Interviewer: What surface of the target does this binder cover?

Designer: A patch of helices and loops on an AP2/ERF domain-containing protein from Euplotes harpa, where aromatic and small nonpolar side chains lie beside charged ones. All structures and outcomes here are computed predictions, and experiments might show something different.

Interviewer: The target's sequence is: MSKYDFSGKATALLDVLLSFGNKTVVEGKAKSASRARSASQSRSQFIGVSKNGDKWQALITVNKRKTYIGSYSCEQHAAVAFDFYSIVLHYFTATTNFSYAKQDVIDMIANFKNNGDELRPEELHF

The starting minibinder, 83 residues long, is: QRERIRSRRHLSDYQEEQAAALLRAMRRRFRAIRRASGGEARRLLRELEDLYEILKKYRLKNEETKREFNRVGRELARLAASQ

Here is the predicted structure of the unmutated complex.
Amino acid sequence: MSKYDFSGKATALLDVLLSFGNKTVVEGKAKSASRARSASQSRSQFIGVSKNGDKWQALITVNKRKTYIGSYSCEQHAAVAFDFYSIVLHYFTATTNFSYAKQDVIDMIANFKNNGDELRPEELHF
Amino acid sequence: QRERIRSRRHLSDYQEEQAAALLRAMRRRFRAIRRASGGEARRLLRELEDLYEILKKYRLKNEETKREFNRVGRELARLAASQ
Repeated sequence: MSKYDFSGKATALLDVLLSFGNKTVVEGKAKSASRARSASQSRSQFIGVSKNGDKWQALITVNKRKTYIGSYSCEQHAAVAFDFYSIVLHYFTATTNFSYAKQDVIDMIANFKNNGDELRPEELHF
Repeated sequence: QRERIRSRRHLSDYQEEQAAALLRAMRRRFRAIRRASGGEARRLLRELEDLYEILKKYRLKNEETKREFNRVGRELARLAASQ
């Protein structure tokens, strides 16, 4: 994992979100993470996601270096993981695969912290 | 073109509210760092730097918001120089 303290960055993001009044935080390329399953199985190329064997890897650029996020059995989960770390790094200006409401990002931060500073996208229900 | 349209719409629709939230988070950290030392002070400074870099991406239209942006930038530069 990267040498960055994503835990601290996620805490700062939460602080910003709690004072933000709008429901939509980021608009992505797809309508929602829950709806992209069918499209992603056959053809979709998600930002930051590449296939490696039977798994899907997520990588993100931090300070001009590609940083490994994780490997997932589901392409959508890899895309959500990329989106979370993109939002942690870039807040409202993040480039993401899907759109996220404020509560979606809060739920992802809670999941990340509850799992030892690691997002488990399979536990999320958008 | 779609990305440019989305970016412009995002900025024009929510720009001031987003900037205000970022500025509030920065002000809280300026207050906290005055009482912090060691690793906590270093962490707060890094968070301030991160927030400021994001805030620099905005094209602010409100003059009071622009003045506040410039003020936090000067304060951050002063803190960074003292490290």

How do they meet?

Designer: The binder's first helix lies against target residues including Asp15, Val16, Phe20 and Phe92, while its second reaches the target's Lys9, His90, Tyr91 and Thr93. Each candidate makes swaps in the best binder so far, the incumbent, and is compared with it.

Interviewer: The first candidate combines Leu22Val, Arg29His and Asp50Leu. Leu22 rests against the target's Val16, Tyr91 and Phe92, while Arg29 and Asp50 form salt bridges with its Asp15 and Lys9. What happens?

Designer: Predicted affinity decreases. The binder shifts, Val22 and His29 only graze the target, and Leu50 meets target Lys9 without pairing charges. Lost packing and lost salt bridges could both contribute.

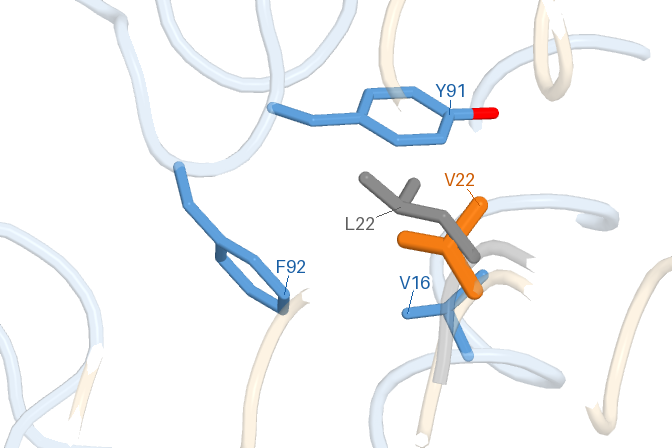
Leu22Val is shown by target Val16, Tyr91 and Phe92, with the old side chain gray, the new one orange and target residues blue. Here and below, any dashes link polar atoms that lie close in one sampled model; the text follows the consensus of the predictions, so the two can differ.

Interviewer: What about Glu17Asn, Lys57Asn and Tyr58Phe? Glu17 lies against target Phe20, Lys57 hydrogen-bonds to target Thr93, and Tyr58, in a loop, touches that threonine too.

Designer: This candidate is predicted to bind more weakly. Asn17 keeps the contact and Phe58 adds target Phe92, but Asn57 hardly reaches the threonine. Its missing hydrogen bond may be part of the cost.

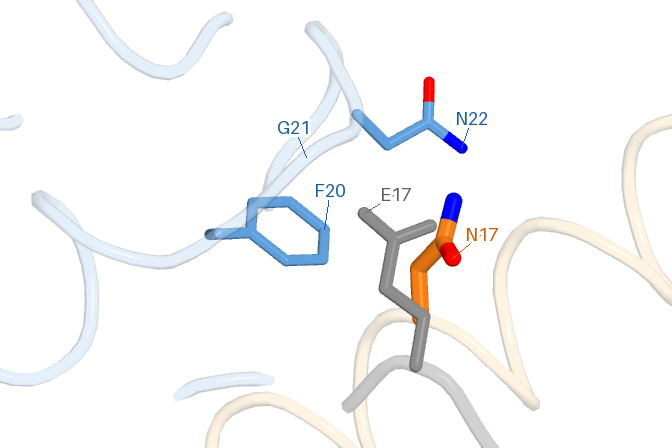
Glu17Asn is shown beside target Phe20, Gly21 and Asn22.

Interviewer: Take Arg6Met, Leu22Lys and Arg28Phe, all in the first helix. Arg6 has no steady partner, Leu22 sits in the nonpolar patch, and Arg28 pairs with target Asp15.

Designer: Predicted affinity decreases sharply, and no reliable bound arrangement emerges. Burying a lysine among nonpolar groups while removing a salt bridge is a plausible cause.

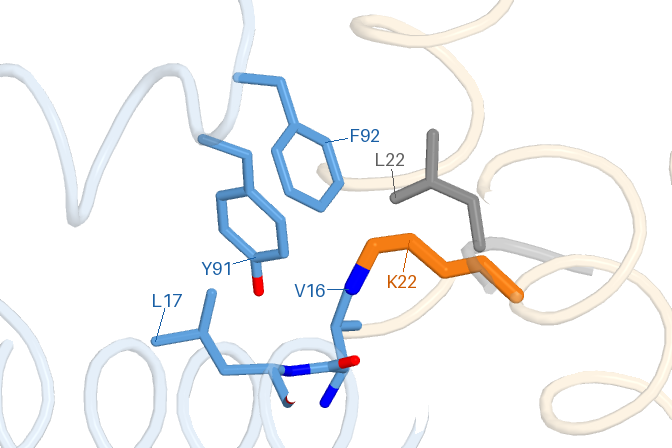
Leu22Lys is overlaid on the earlier design's pose, near target Val16, Leu17, Tyr91 and Phe92.

Interviewer: And Arg29Lys, Asp50Tyr and Ile54Lys? The first two replace salt-bridging residues, and Ile54, in the second helix, leans on target His90 and Tyr91.

Designer: Together they are predicted to diminish binding greatly, leaving the binder's placement uncertain. A charge may fit poorly against those rings, though the swaps share the blame.

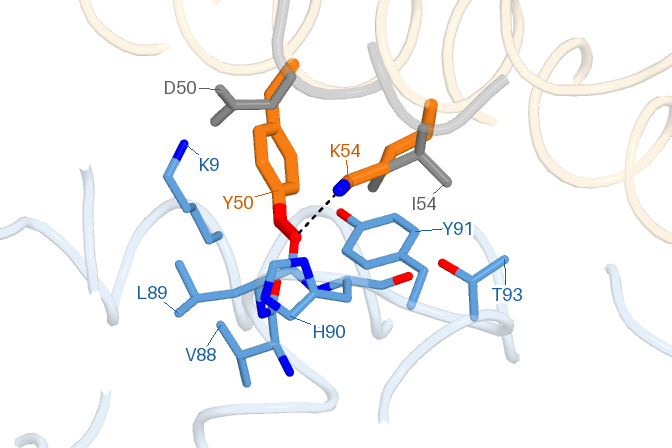
Ile54Lys and Asp50Tyr appear with target Lys9, His90, Tyr91 and their neighbors.

Interviewer: Glu17Trp comes alone, placing a large ring where the glutamate meets target Phe20. How does it fare?

Designer: It is predicted to bind more weakly. Trp17 contacts target Lys23 instead, and binder Tyr14 loses target Asn22. The ring may be too bulky for the glutamate's place.

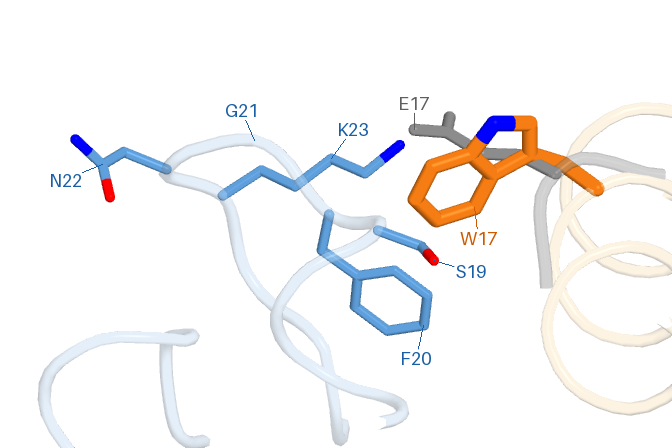
Glu17Trp is shown along target Ser19 through Lys23.

Interviewer: What does Arg29Gln do? The arginine touches target Ala12 as well as pairing with target Asp15.

Designer: There is a large decrease in predicted affinity, with no dependable pose. This single swap shows that Arg29 matters to the prediction, probably because the shorter, neutral glutamine replaces neither its packing nor its charge.

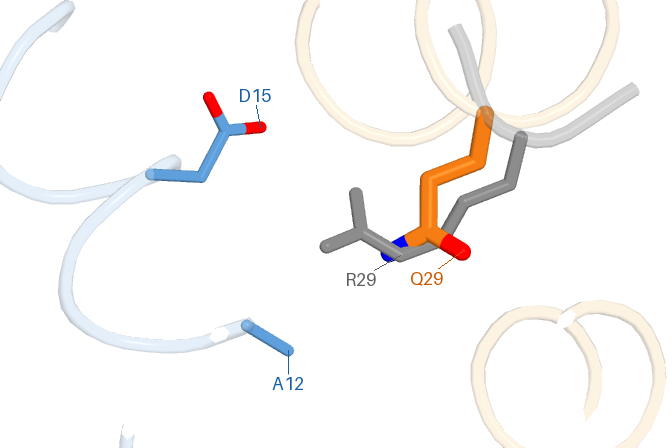
Arg29Gln appears beside target Ala12 and Asp15.

Interviewer: Consider Arg6Tyr, Tyr14Phe and Lys57Arg. Arg6 lacks a regular contact, Tyr14 rests on target Asn22, and Lys57 bonds to target Thr93.

Designer: Predicted affinity is about the same, so the incumbent stays. Tyr6 brushes target Glu27, Phe14 keeps the asparagine contact, and Arg57 hydrogen-bonds to target His90 and Thr93. The two conservative swaps seem to preserve the existing roles.

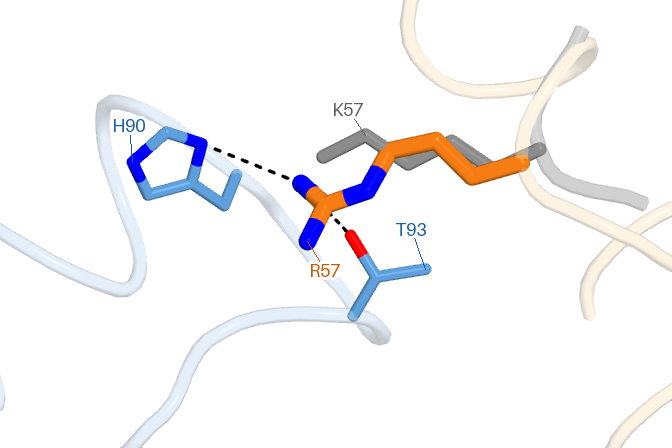
Lys57Arg is shown with target His90 and Thr93.

Interviewer: Binder Arg24, in the first helix, hydrogen-bonds to the backbone of target Ser19. What follows from Arg24Tyr?

Designer: That swap is predicted to diminish binding. Tyr24 lies against the serine without the hydrogen bond, suggesting that contact alone is a poor substitute here.

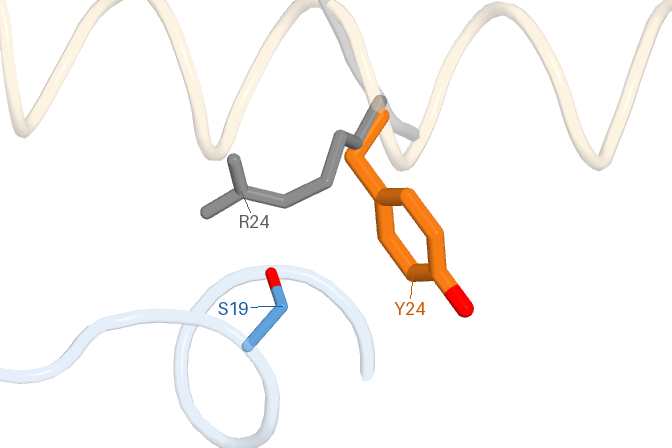
Arg24Tyr appears next to target Ser19.

Interviewer: How about Glu17Gln, Arg24Ile and Arg29Trp, where the old residues meet target Phe20, Ser19 and Asp15, respectively?

Designer: The candidate is predicted to bind far more weakly, and its position cannot be trusted. Giving up both arginines' polar interactions at once is a likely contributor.

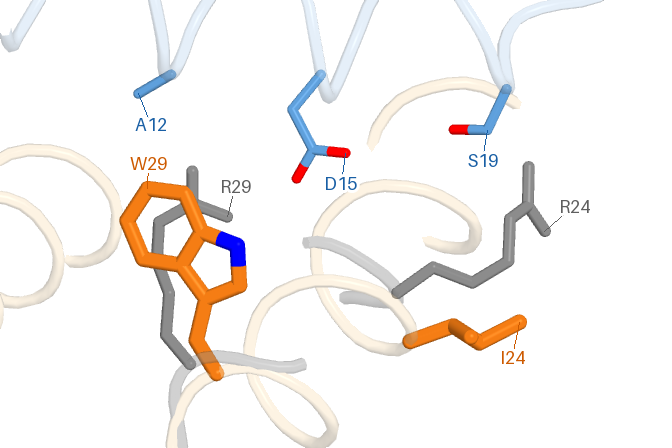
Arg29Trp and Arg24Ile are overlaid on the earlier design's pose, by target Ala12, Asp15 and Ser19.

Interviewer: Now Tyr14Ser, Arg29Tyr and Asn62Asp. Tyr14 touches target Asn22, Arg29 meets target Ala12 and Asp15, and Asn62, in a loop, has no steady partner.

Designer: Predicted affinity hardly changes, and the swaps are not kept. Tyr29 retains the alanine contact without the salt bridge, while Ser14 and Asp62 make no lasting contact. The binder shifts, bringing its Arg2 and Ile5 onto target Phe98 and its Arg4 to the backbone of target Phe126. These additions may offset the losses.

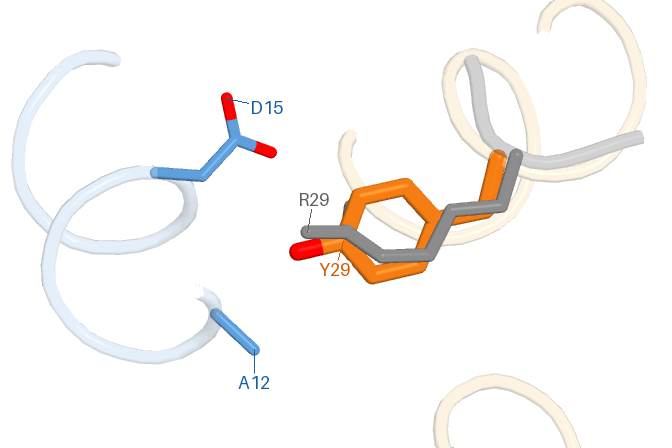
Arg29Tyr is shown with target Ala12 and Asp15.

Interviewer: Binder Gln18, in the first helix, lies against target Phe20 and Phe92. What does Gln18Val bring?

Designer: A decrease in predicted affinity. Val18 touches only target Phe92. Although more hydrophobic, valine is probably too short to span both rings.

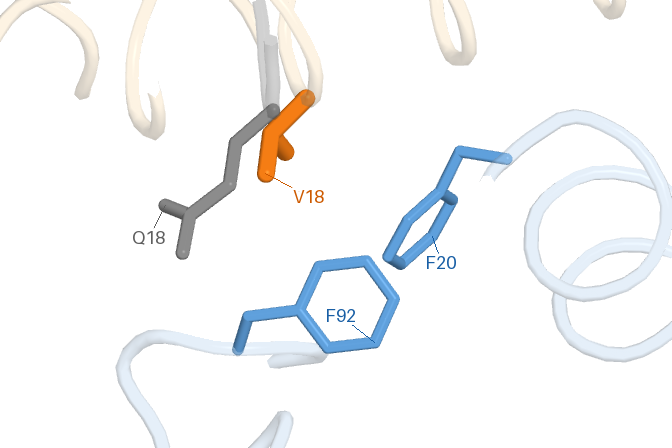
Gln18Val appears with target Phe20 and Phe92.

Interviewer: What of Glu17Gln, Asp50Asn and Ile54Ala? Glu17 meets target Phe20, Asp50 pairs with target Lys9, and Ile54 covers target His90 and Tyr91.

Designer: They are predicted to diminish binding severely, with no convincing bound structure. Losing a charge and some bulk together may loosen the second helix's hold.

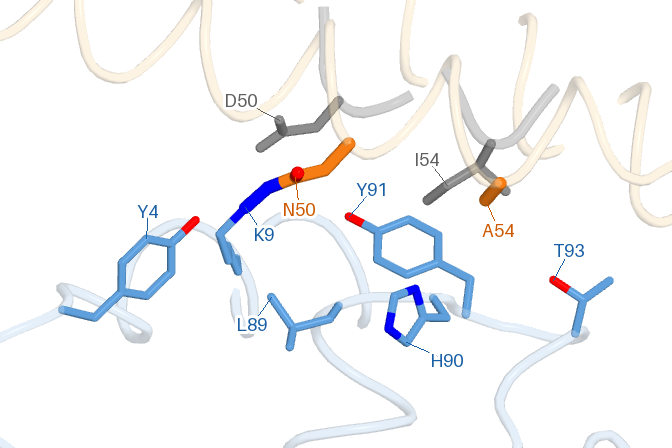
Ile54Ala and Asp50Asn are shown among target residues including Lys9, His90 and Tyr91.

Interviewer: And Asp50Tyr by itself, replacing the partner of target Lys9?

Designer: Predicted affinity decreases. Tyr50 contacts the target's Lys9, Leu89 and Tyr91 and hydrogen-bonds to its Val88 backbone. Those additions apparently fail to repay the lost salt bridge.

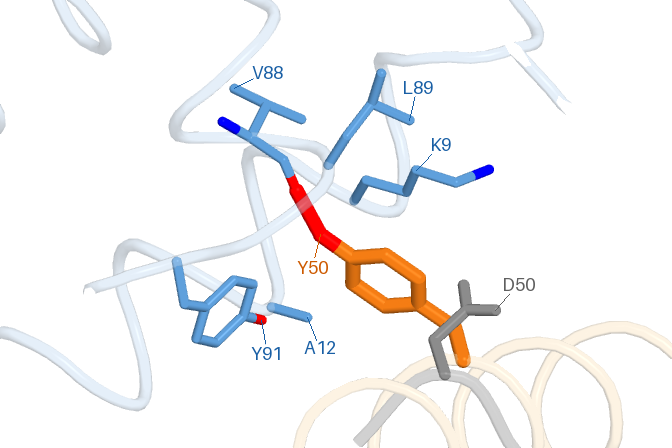
Asp50Tyr appears with target Lys9, Ala12, Val88, Leu89 and Tyr91.

Interviewer: Ile54Val trims one carbon from the side chain against target His90 and Tyr91. Does that register?

Designer: Predicted binding is essentially unchanged, and the starting design remains the incumbent. Val54 still touches both rings, so that carbon seems dispensable.

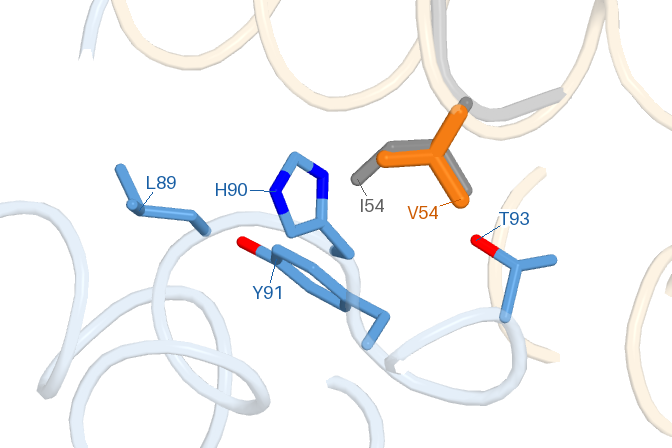
Ile54Val is shown near target Leu89, His90, Tyr91 and Thr93.

Interviewer: Tyr14Lys replaces the first-helix ring that rests on target Asn22. What is the result?

Designer: It is predicted to bind more tightly and becomes the incumbent. Lys14 forms a salt bridge with target Glu27, and binder Ala25 gains contact with target Val16, although binder Lys57 loses its hydrogen bond to target Thr93. A flexible positive side chain reaching a nearby acid plausibly explains the gain.

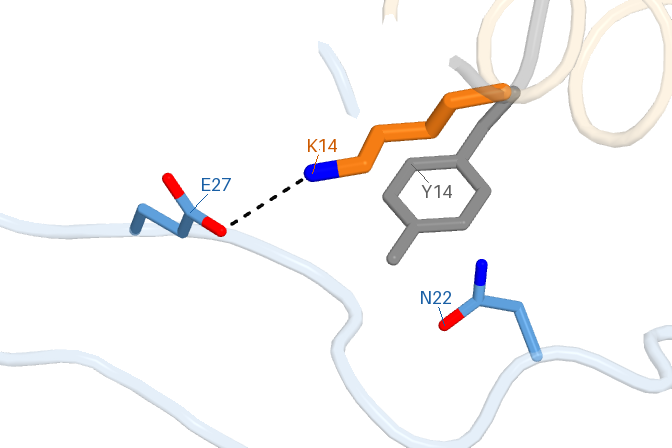
Tyr14Lys appears with target Asn22 and Glu27.

Interviewer: In this incumbent, Lys57 hydrogen-bonds to target His90 and rests against target Thr93. How does Lys57Tyr compare?

Designer: It is predicted to diminish binding. Tyr57 loses the bond and only skims the threonine. A rigid ring probably cannot follow the lysine's path.

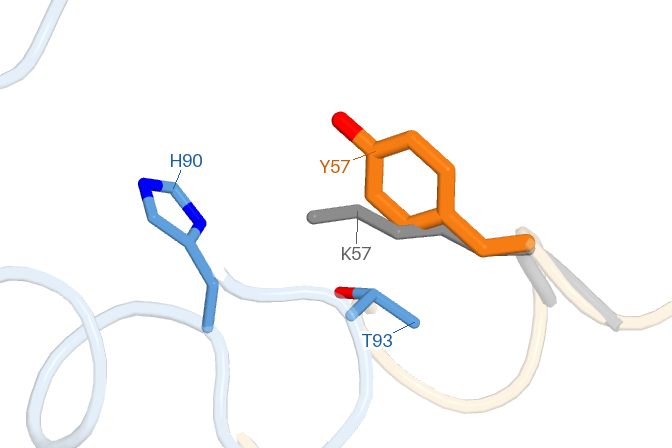
Lys57Tyr is shown beside target His90 and Thr93.

Interviewer: Take Leu22Ile, Glu47Gln and Ile54Asn. Leu22 meets target Val16, Tyr91 and Phe92. In the second helix, Glu47 grazes target Gly8 and Ala12, and Ile54 lies on target His90 and Tyr91.

Designer: Predicted affinity increases greatly, making this the incumbent. Gln47 settles against target Gly8 and Ala12 and hydrogen-bonds to the glycine's backbone. Asn54 keeps both ring contacts and bonds to the backbone of target Leu89. Ile22 retains target Val16 and Tyr91, while binder Lys14 loses its salt bridge. Amides can donate hydrogen bonds to backbone carbonyls, which may explain the gain, but no swap can be credited alone.

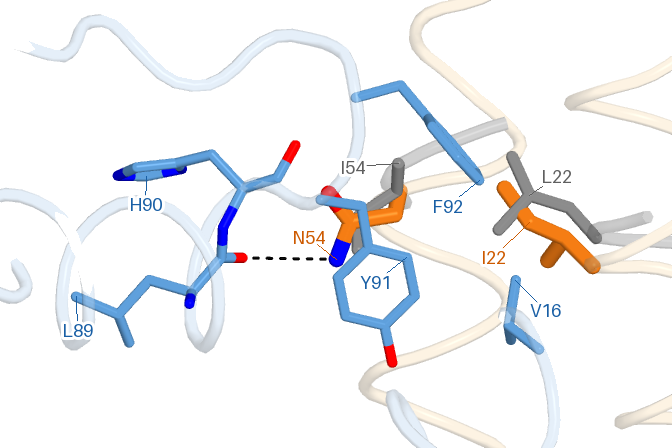
Ile54Asn and Leu22Ile appear with target Val16, Leu89, His90, Tyr91 and Phe92.

Interviewer: What about Ser12Thr in the first helix, with Glu64Ala and Gly73Ser in the third? None of the old residues steadily touches the target.

Designer: This candidate is predicted to bind far more weakly. The new residues make no steady contact either, so the contacts do not explain the result.

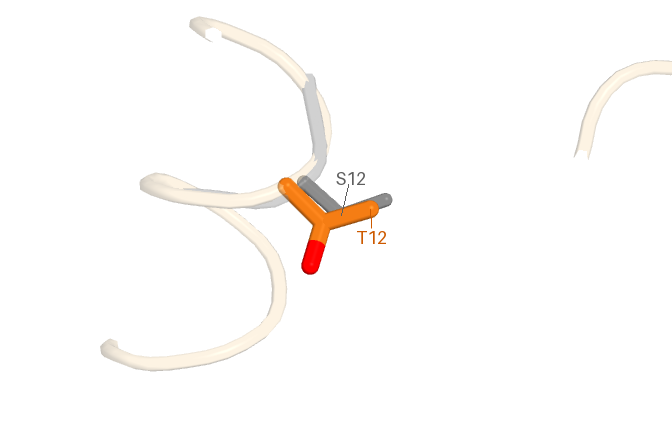
Ser12Thr is shown with no target residue close enough to draw.

Interviewer: Binder Arg46, in the second helix, forms a salt bridge with target Asp5. What happens with Arg46Phe?

Designer: Predicted affinity decreases. Phe46 leans on target Lys9, and binder Asp50 gains a hydrogen bond to target Tyr91, but the lost charge pair seems to be worth more.

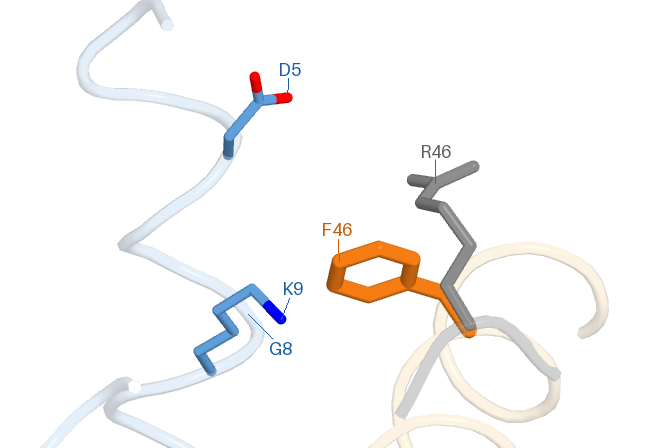
Arg46Phe appears near target Asp5, Gly8 and Lys9.

Interviewer: Which design comes out best overall?

Designer: The one carrying Tyr14Lys, Leu22Ile, Glu47Gln and Ile54Asn. It has a confidently modelled interface and is predicted to bind far more tightly than the start. Its sequence is: QRERIRSRRHLSDKQEEQAAAILRAMRRRFRAIRRASGGEARRLLRQLEDLYENLKKYRLKNEETKREFNRVGRELARLAASQ

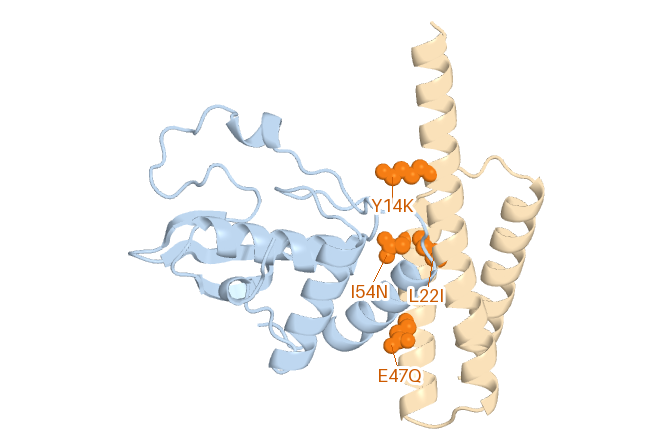
The final complex shows the target in pale blue, the binder in pale orange, and side chains that differ from the start as orange spheres.

Interviewer: So what does this target want from a binder?

Designer: The predictions favor a nonpolar center, with binder Ala21, Ile22, Ala25 and Leu51 covering target Ala12, Val16, Phe20 and Tyr91. Beside it, binder Glu17 meets target Phe20, and binder Gln18 is long enough to span target Phe20 and Phe92.

Around that center they favor complementary charges: binder Arg28 and Arg29 against target Asp15, binder Arg46 against target Asp5, and binder Asp50 against target Lys9. Lysine at binder position 14 helps when introduced, though its salt bridge does not persist. They also favor hydrogen bonds, from binder Arg24, Gln47 and Asn54 to the target's backbone, and from a long, flexible donor at binder position 57.

They generally disfavor trading these polar partners for aromatic rings, even when contacts are gained, and shortening side chains that need their reach. Lysine at binder position 22 or 54 also looks best avoided, though that evidence comes only from combined swaps.